# Minibinder variants against aminoglycoside N(6')-acetyltransferase type 1

The target is aminoglycoside N(6')-acetyltransferase type 1 from Salinicoccus.

Target sequence: MIARVDRSNIQDFADLALKLWPDSTREELERDFDVYISSSNDAVFIARAEEGAVGFAHCSLRVDYVPGAESSPAGYLEGIFVENEHRRKGYARTLVDACEQWATDKGCSDFASDCLLDNHNSIEMHQHLGFTEVERTVSFYKKL

Starting binder sequence: LSGLSPGERRRRVHEVYREIIRALRRAAKYVRDEEGARRVAEQVYRLLLRVLPEDKARRLAERVYEVFAKRAKPRGLRALEIEILRTIEQ

Modelled complex:
Amino acid sequence: MIARVDRSNIQDFADLALKLWPDSTREELERDFDVYISSSNDAVFIARAEEGAVGFAHCSLRVDYVPGAESSPAGYLEGIFVENEHRRKGYARTLVDACEQWATDKGCSDFASDCLLDNHNSIEMHQHLGFTEVERTVSFYKKL
Amino acid sequence: LSGLSPGERRRRVHEVYREIIRALRRAAKYVRDEEGARRVAEQVYRLLLRVLPEDKARRLAERVYEVFAKRAKPRGLRALEIEILRTIEQ
């Protein structure tokens, strides 16, 4: 079951987010996520199993440069998390479908995302969900 | 700032917002230390001064610094972007 996050269910979202950002406090996470749910350019969706909330996705409208996008604004997947025990059960697909529909309703023709190059699980998930990889970046830095 | 029509102000606000977002997204890829966090905060501060009074620009720039100074697992960049947009649209 998929639901959009609002003030009535933000506690369930915070519970999941603490697993992803364990060094943050619940209050810090709730403040940031309250900003997301009050923004007309953002949406957060949660997936619930019988035992409770098991995943979420955060999407936005991006008006800046987005690799691969041919239009602006583009829908963008800002973050996605599904608990390990619930992976490979269609929750990521369902969450991303909700984000895509939201972006379509906002008038977007493109939907994009990114992840770290060494996050092989996320790379595989994006490919499985139908995203096309458009670039990889290796960055070098030297302090003088 | 105070000499602009409402349409001209909206256009400037959107231009400044795009520049800030570009700077933040670049910084998210490359900033590795406190000095880099200070540089992006200063860059954003100067952009914010084009559309905000100094005290509001300074407070938001301090938030930029805090987001990037936590090097292990940066969080809240999108929330910061939203807060910037709302402040400069007022």

All structures and effects on binding described here are computed by a model, not measured.

## Helix 1 and the near end of helix 4

Trial 1 makes R18I/I21L in helix 1, where binder Arg18 lies against target Val63 and binder Ile21 against target Asp64. According to the prediction, this variant binds better than the start, and it becomes the working design. Ile18 reaches both target residues, Leu21 stays on Asp64, and binder Arg75 gains contact with target Phe33. A compact hydrophobic pair may fit this target loop better, though neither mutation is tested alone.

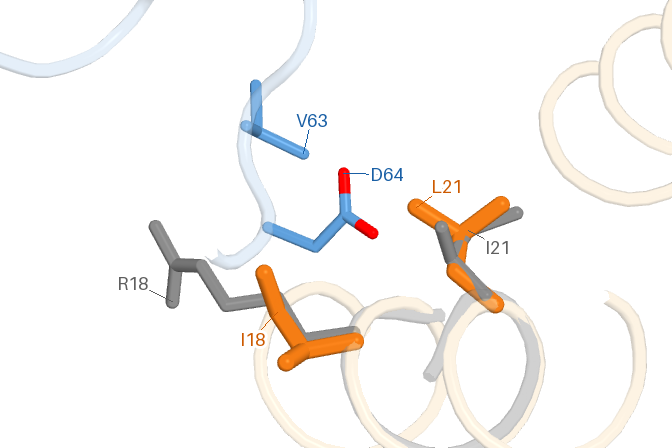
R18I/I21L beside target Val63 and Asp64, with old side chains in gray, new ones in orange and target residues in blue. Throughout, dashed lines are the polar contacts of just the one model drawn; only those that persist from model to model count as bonds in the text.

Trial 2 is K73H/R75L. The binder's loop residue Lys73 grazes target Ser24. Arg75, in helix 4, contacts target Trp21, Leu29, Phe33 and Tyr36, hydrogen-bonds to Ser24 and forms a salt bridge with Asp32. The computed ranking places the pair about level with the working design, which is kept. Leu75 sits among target Trp21, Tyr36, Phe56 and His58, while His73 contacts target Trp21 and Leu29 and hydrogen-bonds to Asp32. The histidine may make up for what the arginine provided.

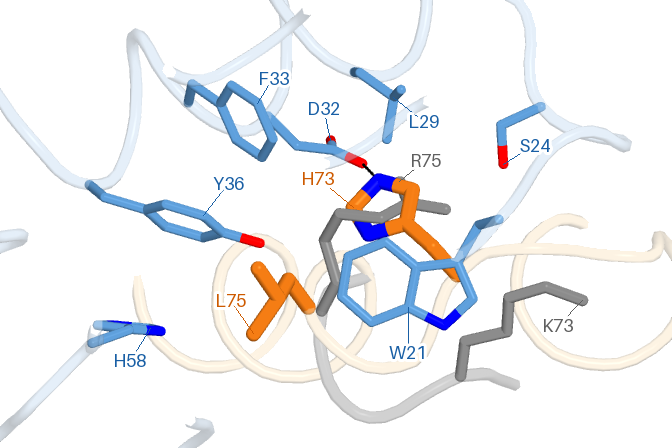
K73H/R75L with target Trp21, Ser24, Leu29, Asp32 and Tyr36.

Trial 3 tests R25N in helix 1. Binder Arg25 forms a salt bridge with target Asp64 and rests against target Arg62, despite their like charges. From what the model says, R25N likely diminishes binding. Asn25 keeps only a hydrogen bond to Asp64, suggesting that the salt bridge and packing outweigh any repulsion from Arg62.

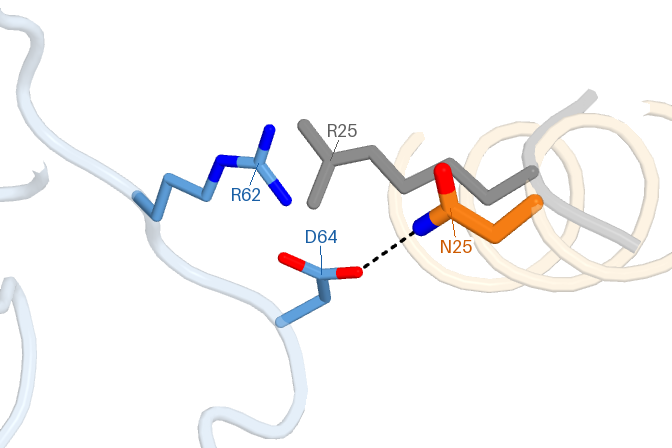
R25N beside target Arg62 and Asp64.

Trial 4 makes R78L in helix 4, where binder Arg78 lies against target Tyr36 and His58 and pairs with Asp42. The predicted interface is far worse than that of the working design. The model cannot place the variant reliably, so its contacts are unknown. Leucine is shorter and uncharged, which makes loss of the salt bridge a plausible cause.

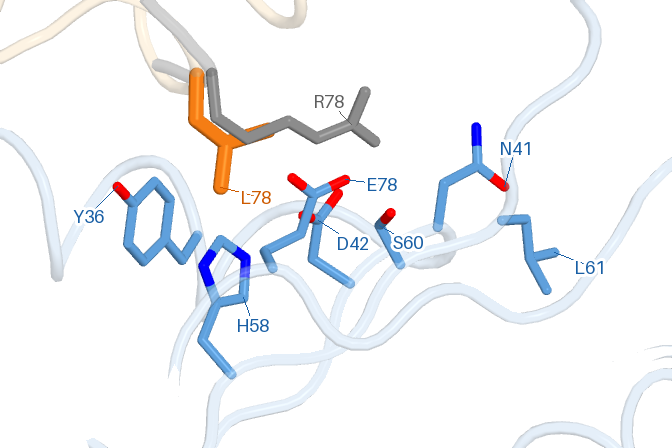
R78L laid onto the earlier design's pose, with target Tyr36, Asp42 and His58.

## Helices 1, 3 and 4 and the nearby loops

Trial 5, R12E/V67F, changes binder Arg12 in helix 1 and Val67 in helix 3, neither in steady contact with the target. Introducing the pair leaves predicted affinity about unchanged, and it is not carried forward. The new side chains also stay clear of the target, which probably explains the lack of effect.

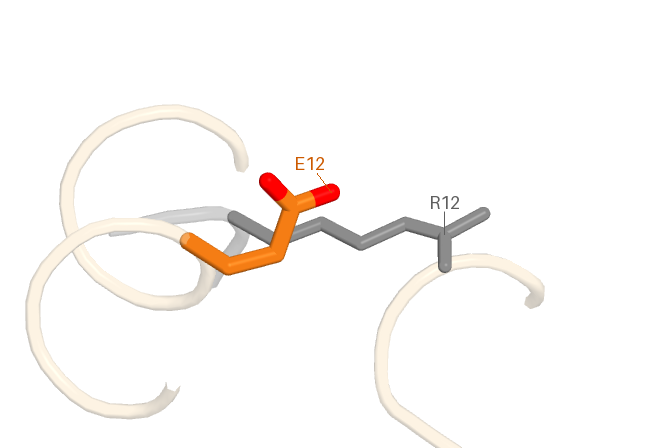
R12E, with no target residue close enough to be drawn.

Trial 6 combines R78L/R86Y in helix 4. Binder Arg78 holds the salt bridge to target Asp42, while Arg86 only brushes target Val35, Ser38 and Ser39. Modelled binding worsens sharply, and no dependable pose emerges. R78L has a similar effect alone, so this says little about tyrosine at position 86.

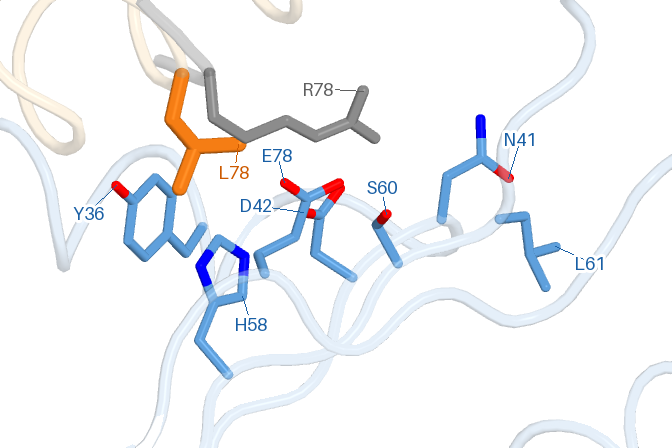
R78L from this pair, overlaid on the earlier pose near target Tyr36, Asp42 and His58.

Trial 7 is K70R/P74E. Binder Lys70, in helix 3, lightly touches target Glu28, and Pro74, at the start of helix 4, grazes target Tyr36. The variant is predicted to bind far worse than the working design. Its placement is too uncertain for contacts to explain why. Losing a rigid proline or adding an acid near an acidic target helix could matter, but the mutations are not separated.

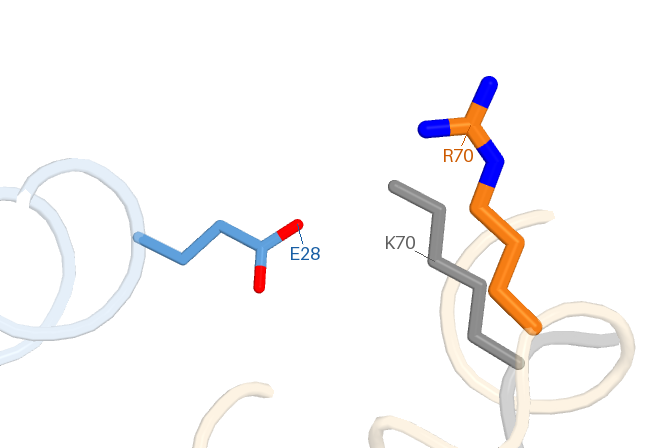
K70R laid onto the earlier design's pose, beside target Glu28.

Trial 8 makes K70Y alone, replacing the binder lysine that skims target Glu28. The model ranks it about level with the working design, so Lys70 stays. Tyr70 makes no steady contact, while binder Arg75 gains a salt bridge to Glu28 and loses packing against target Asp32 and Phe33. The lysine's light contact appears dispensable.

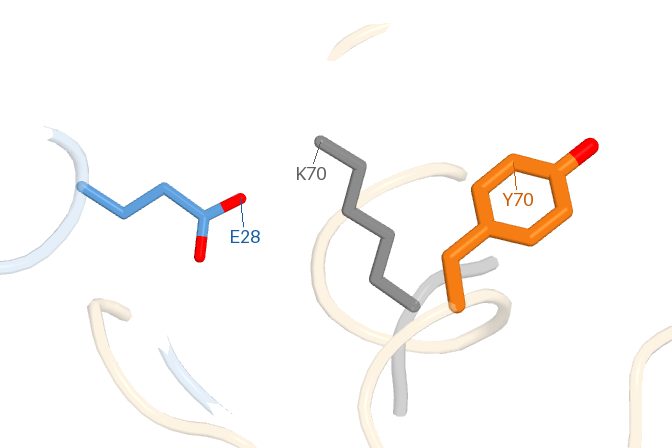
K70Y beside target Glu28.

Trial 9, R25E/R32Q, replaces binder Arg25, the partner of target Asp64, and the loop residue Arg32, which rests on target Tyr141. The model indicates that the pair likely weakens binding. Glu25 puts a negative charge close to Asp64, and Gln32 loses the tyrosine contact. Turning an attraction into a repulsion fits the R25N result, although either mutation could contribute.

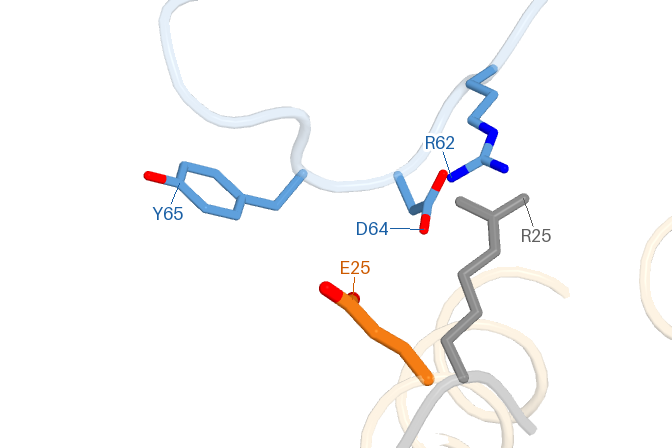
R25E with target Arg62, Asp64 and Tyr65.

Trial 10 makes K73N/G76A where the binder's loop enters helix 4. Lys73 has only glancing contact with target Ser24, as does Gly76 with target Asp32 and Tyr36. The computed interface is likely better than that of the working design, and both mutations are carried forward. Asn73 makes no steady contact, Ala76 just reaches Asp32, and binder Glu83 now meets target Val35. These contacts explain little. Alanine may steady the helix, but its effect is not isolated.

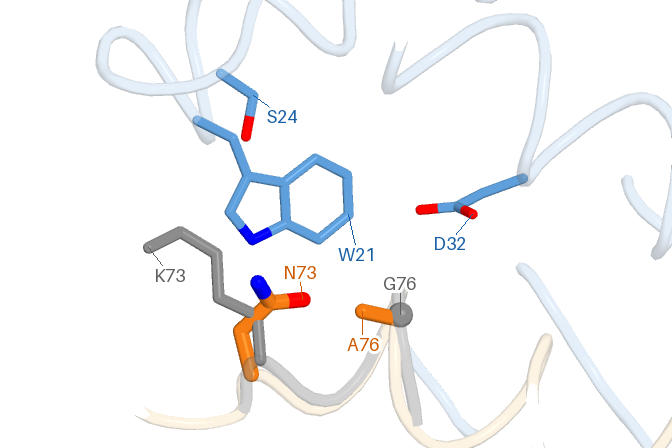
K73N/G76A with target Trp21, Ser24 and Asp32.

## Facing the target's aromatic patch and Asp64 loop

Trial 11 is R25D/R75N. Binder Arg25 pairs with target Asp64, while Arg75 pairs with target Asp32 and lies across the neighboring aromatic residues. Introducing these mutations greatly decreases predicted affinity. Asp25 has no steady target contact. Asn75 keeps target Trp21, Phe33 and Tyr36 but loses Ser24, Leu29 and Asp32. Removing a salt bridge from each helix probably weakens both sides of the interface.

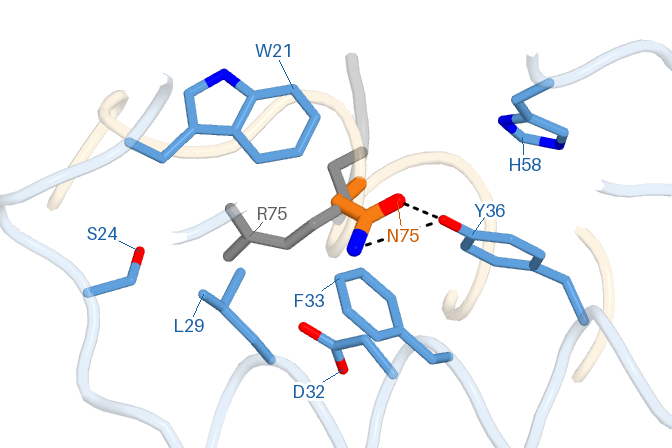
R75N with target Trp21, Ser24, Leu29, Asp32, Phe33 and Tyr36.

Trial 12 tests Y30N/R75L. Binder Tyr30, in helix 1, skims target Ser139, and Arg75 links the target's aromatic patch to its Ser24 and Asp32. Predicted binding worsens. Asn30 still skims Ser139, while Leu75 contacts target Phe13, Trp21 and Tyr36 but cannot make the arginine's polar side-chain bonds. Unlike in trial 2, there is no binder His73 to engage Asp32. That may explain the difference, though Y30N could also contribute.

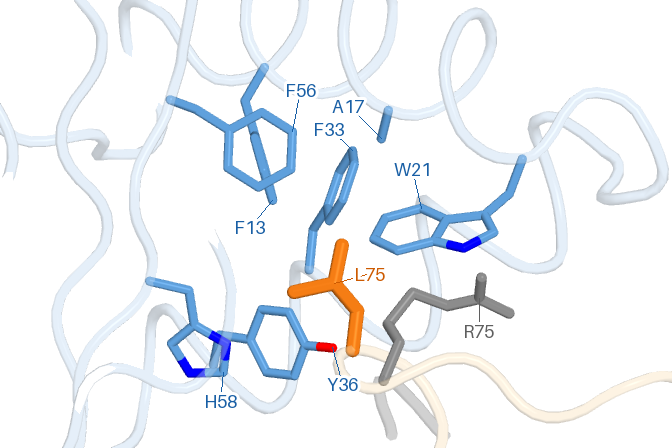
R75L among target Phe13, Trp21, Phe33, Tyr36 and Phe56.

Trial 13 makes L21K in helix 1, where binder Leu21 sits against target Asp64. According to the prediction, the variant binds far worse than the working design, and it has no reliable pose. Although lysine could in principle pair with the aspartate, this position seems to need hydrophobic packing, which both isoleucine and leucine supply.

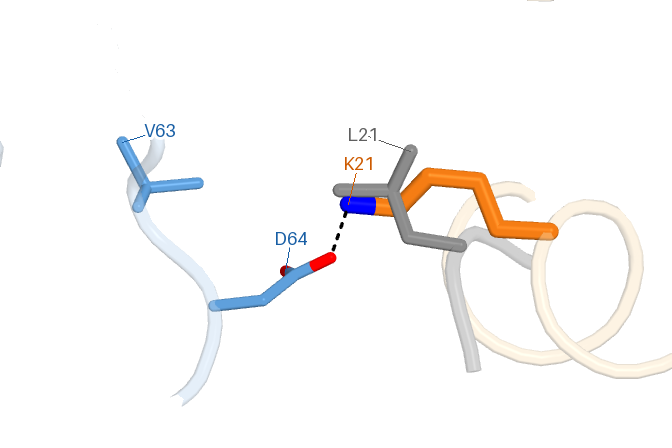
L21K beside target Val63 and Asp64.

## Along helix 4 and across to helix 1

Trial 14 is R32L/I82S. The binder's loop residue Arg32 touches target Tyr141, and Ile82 in helix 4 nestles among target Val35, Tyr36, Ser39 and Asp42. The computed ranking puts the pair far below the working design, with no clear bound arrangement. A small polar serine probably cannot fill the isoleucine's space, but R32L may share the cost.

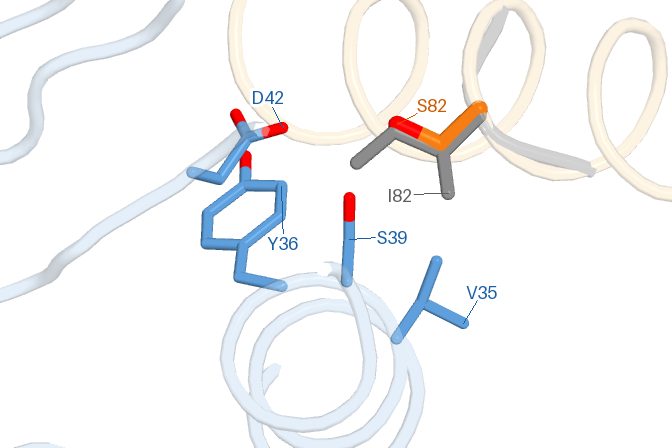
I82S overlaid on the earlier pose, with target Val35, Tyr36, Ser39 and Asp42.

Trial 15, R25K/R78S, changes the binder arginines that pair with target Asp64 and Asp42, respectively. From what the model says, binding likely falls steeply. The variant's position on the target is unresolved. Lys25 retains a positive charge, whereas Ser78 loses both charge and reach. Together with R78L, this points toward position 78, without showing that lysine is tolerated at 25.

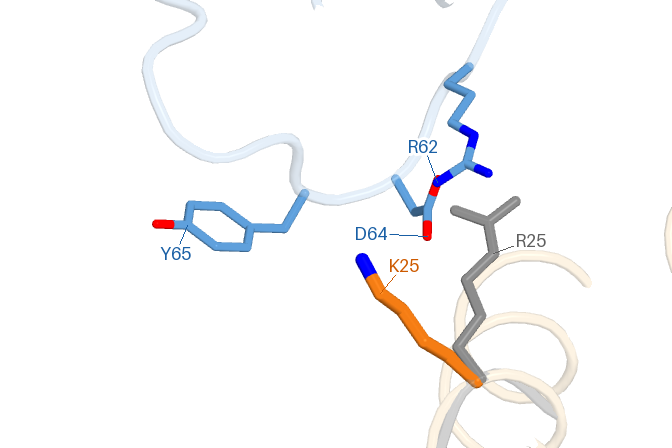
R25K laid onto the earlier design's pose, with target Arg62, Asp64 and Tyr65.

Trial 16 makes I18Q/R86E. Binder Ile18 covers target Val63 and Asp64, and Arg86 brushes target Val35, Ser38 and Ser39. The modelled interface is far worse than that of the working design. Gln18 still touches Val63 and hydrogen-bonds to its backbone but loses Asp64, while Glu86 only grazes the two serines. Reduced hydrophobic packing, an added acid facing an acidic surface, or both may be responsible.

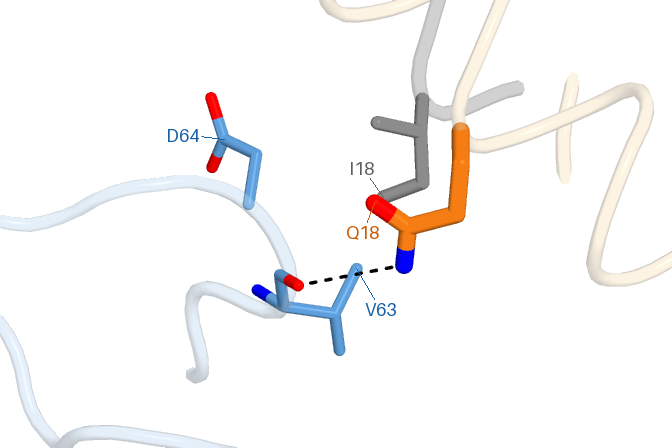
I18Q beside target Val63 and Asp64.

Trial 17 tests R32A/R75W. Binder Arg32 lies on target Tyr141, and Arg75 spans the target's aromatic patch, Ser24 and Asp32. Introducing the pair greatly lowers expected affinity. Ala32 loses target contact. Trp75 meets target Phe13, Trp21, Phe33, Tyr36, Phe56 and His58 but makes none of the arginine's polar bonds. Broader aromatic contact apparently does not repay the combined losses.

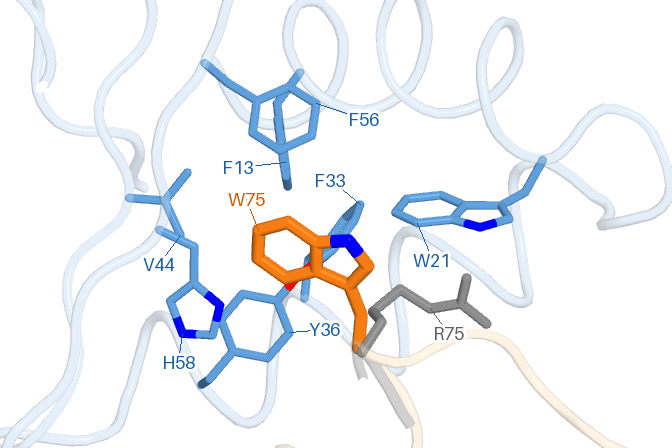
R75W among target Phe13, Trp21, Phe33, Tyr36, Phe56 and His58.

Trial 18 is P74I/L85F, both in helix 4. Binder Pro74 has no steady target contact in the working design, and Leu85 just reaches target Asn41. Computed binding worsens. Neither new residue holds a contact, and binder Arg75 loses packing against target Asp32 and Tyr36. The cost may be indirect, through a change in how the helix sits.

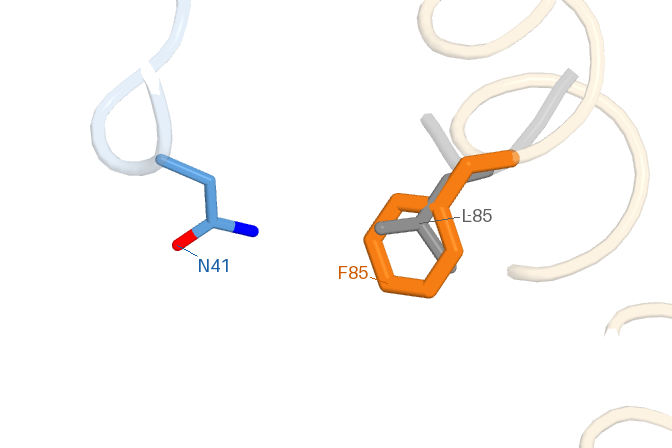
L85F beside target Asn41.

Trial 19 makes R86Q in helix 4, where binder Arg86 lightly touches target Val35, Ser38 and Ser39. The variant is predicted to bind better than the working design, and the mutation is kept. Gln86 hydrogen-bonds to both the backbone and side chain of Ser38, and binder Arg63 no longer lies close to the like-charged target Arg31. A neutral amide, able to donate and accept hydrogen bonds, seems well suited to this polar edge.

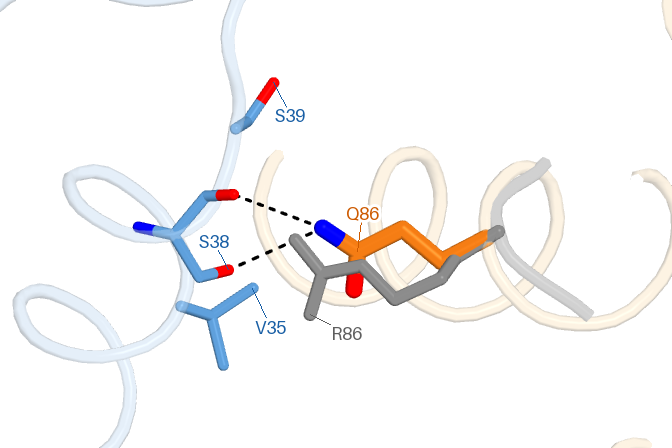
R86Q with target Val35, Ser38 and Ser39.

## The whole interface

The best design in the series carries R18I/I21L/K73N/G76A/R86Q. It is predicted to bind far better than the start, and the model is confident in its interface.

Final binder sequence: LSGLSPGERRRRVHEVYIEILRALRRAAKYVRDEEGARRVAEQVYRLLLRVLPEDKARRLAERVYEVFAKRANPRALRALEIEILQTIEQ

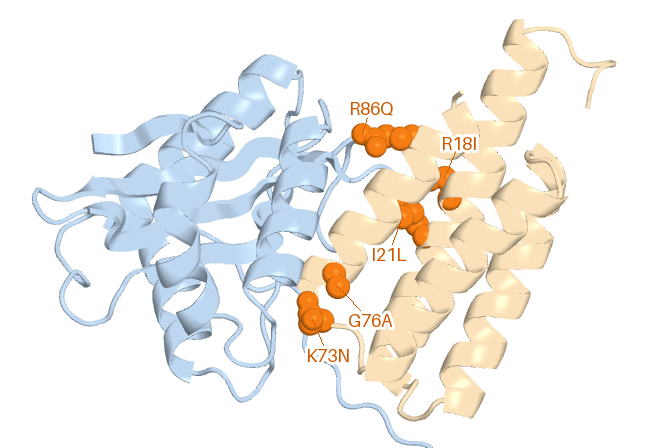
The final complex, with the target in pale blue, the binder in pale orange and side chains that differ from the start as orange spheres.

The predictions favor a binder that engages this target with two helices. On helix 1, they favor hydrophobic side chains at 18 and 21, alongside Tyr17, against target Val63 and Asp64. Binder Arg25 adds a salt bridge to Asp64, even with target Arg62 nearby.

On helix 4, they favor arginines at 75 and 78, which pack against aromatic residues while reaching target Asp32 and Asp42. Binder Ile82 supplies hydrophobic bulk against target Val35 and Tyr36, and Gln86 supplies hydrogen bonds to target Ser38. Binder Asn73 and Ala76 are favored as a pair, despite little direct contact.

The predictions argue most directly against lysine at binder position 21, asparagine at 25 and leucine at 78. Paired mutations also caution against acids at 25, a small polar residue at 82, disturbing Pro74, and replacing Arg75 without giving target Asp32 another partner.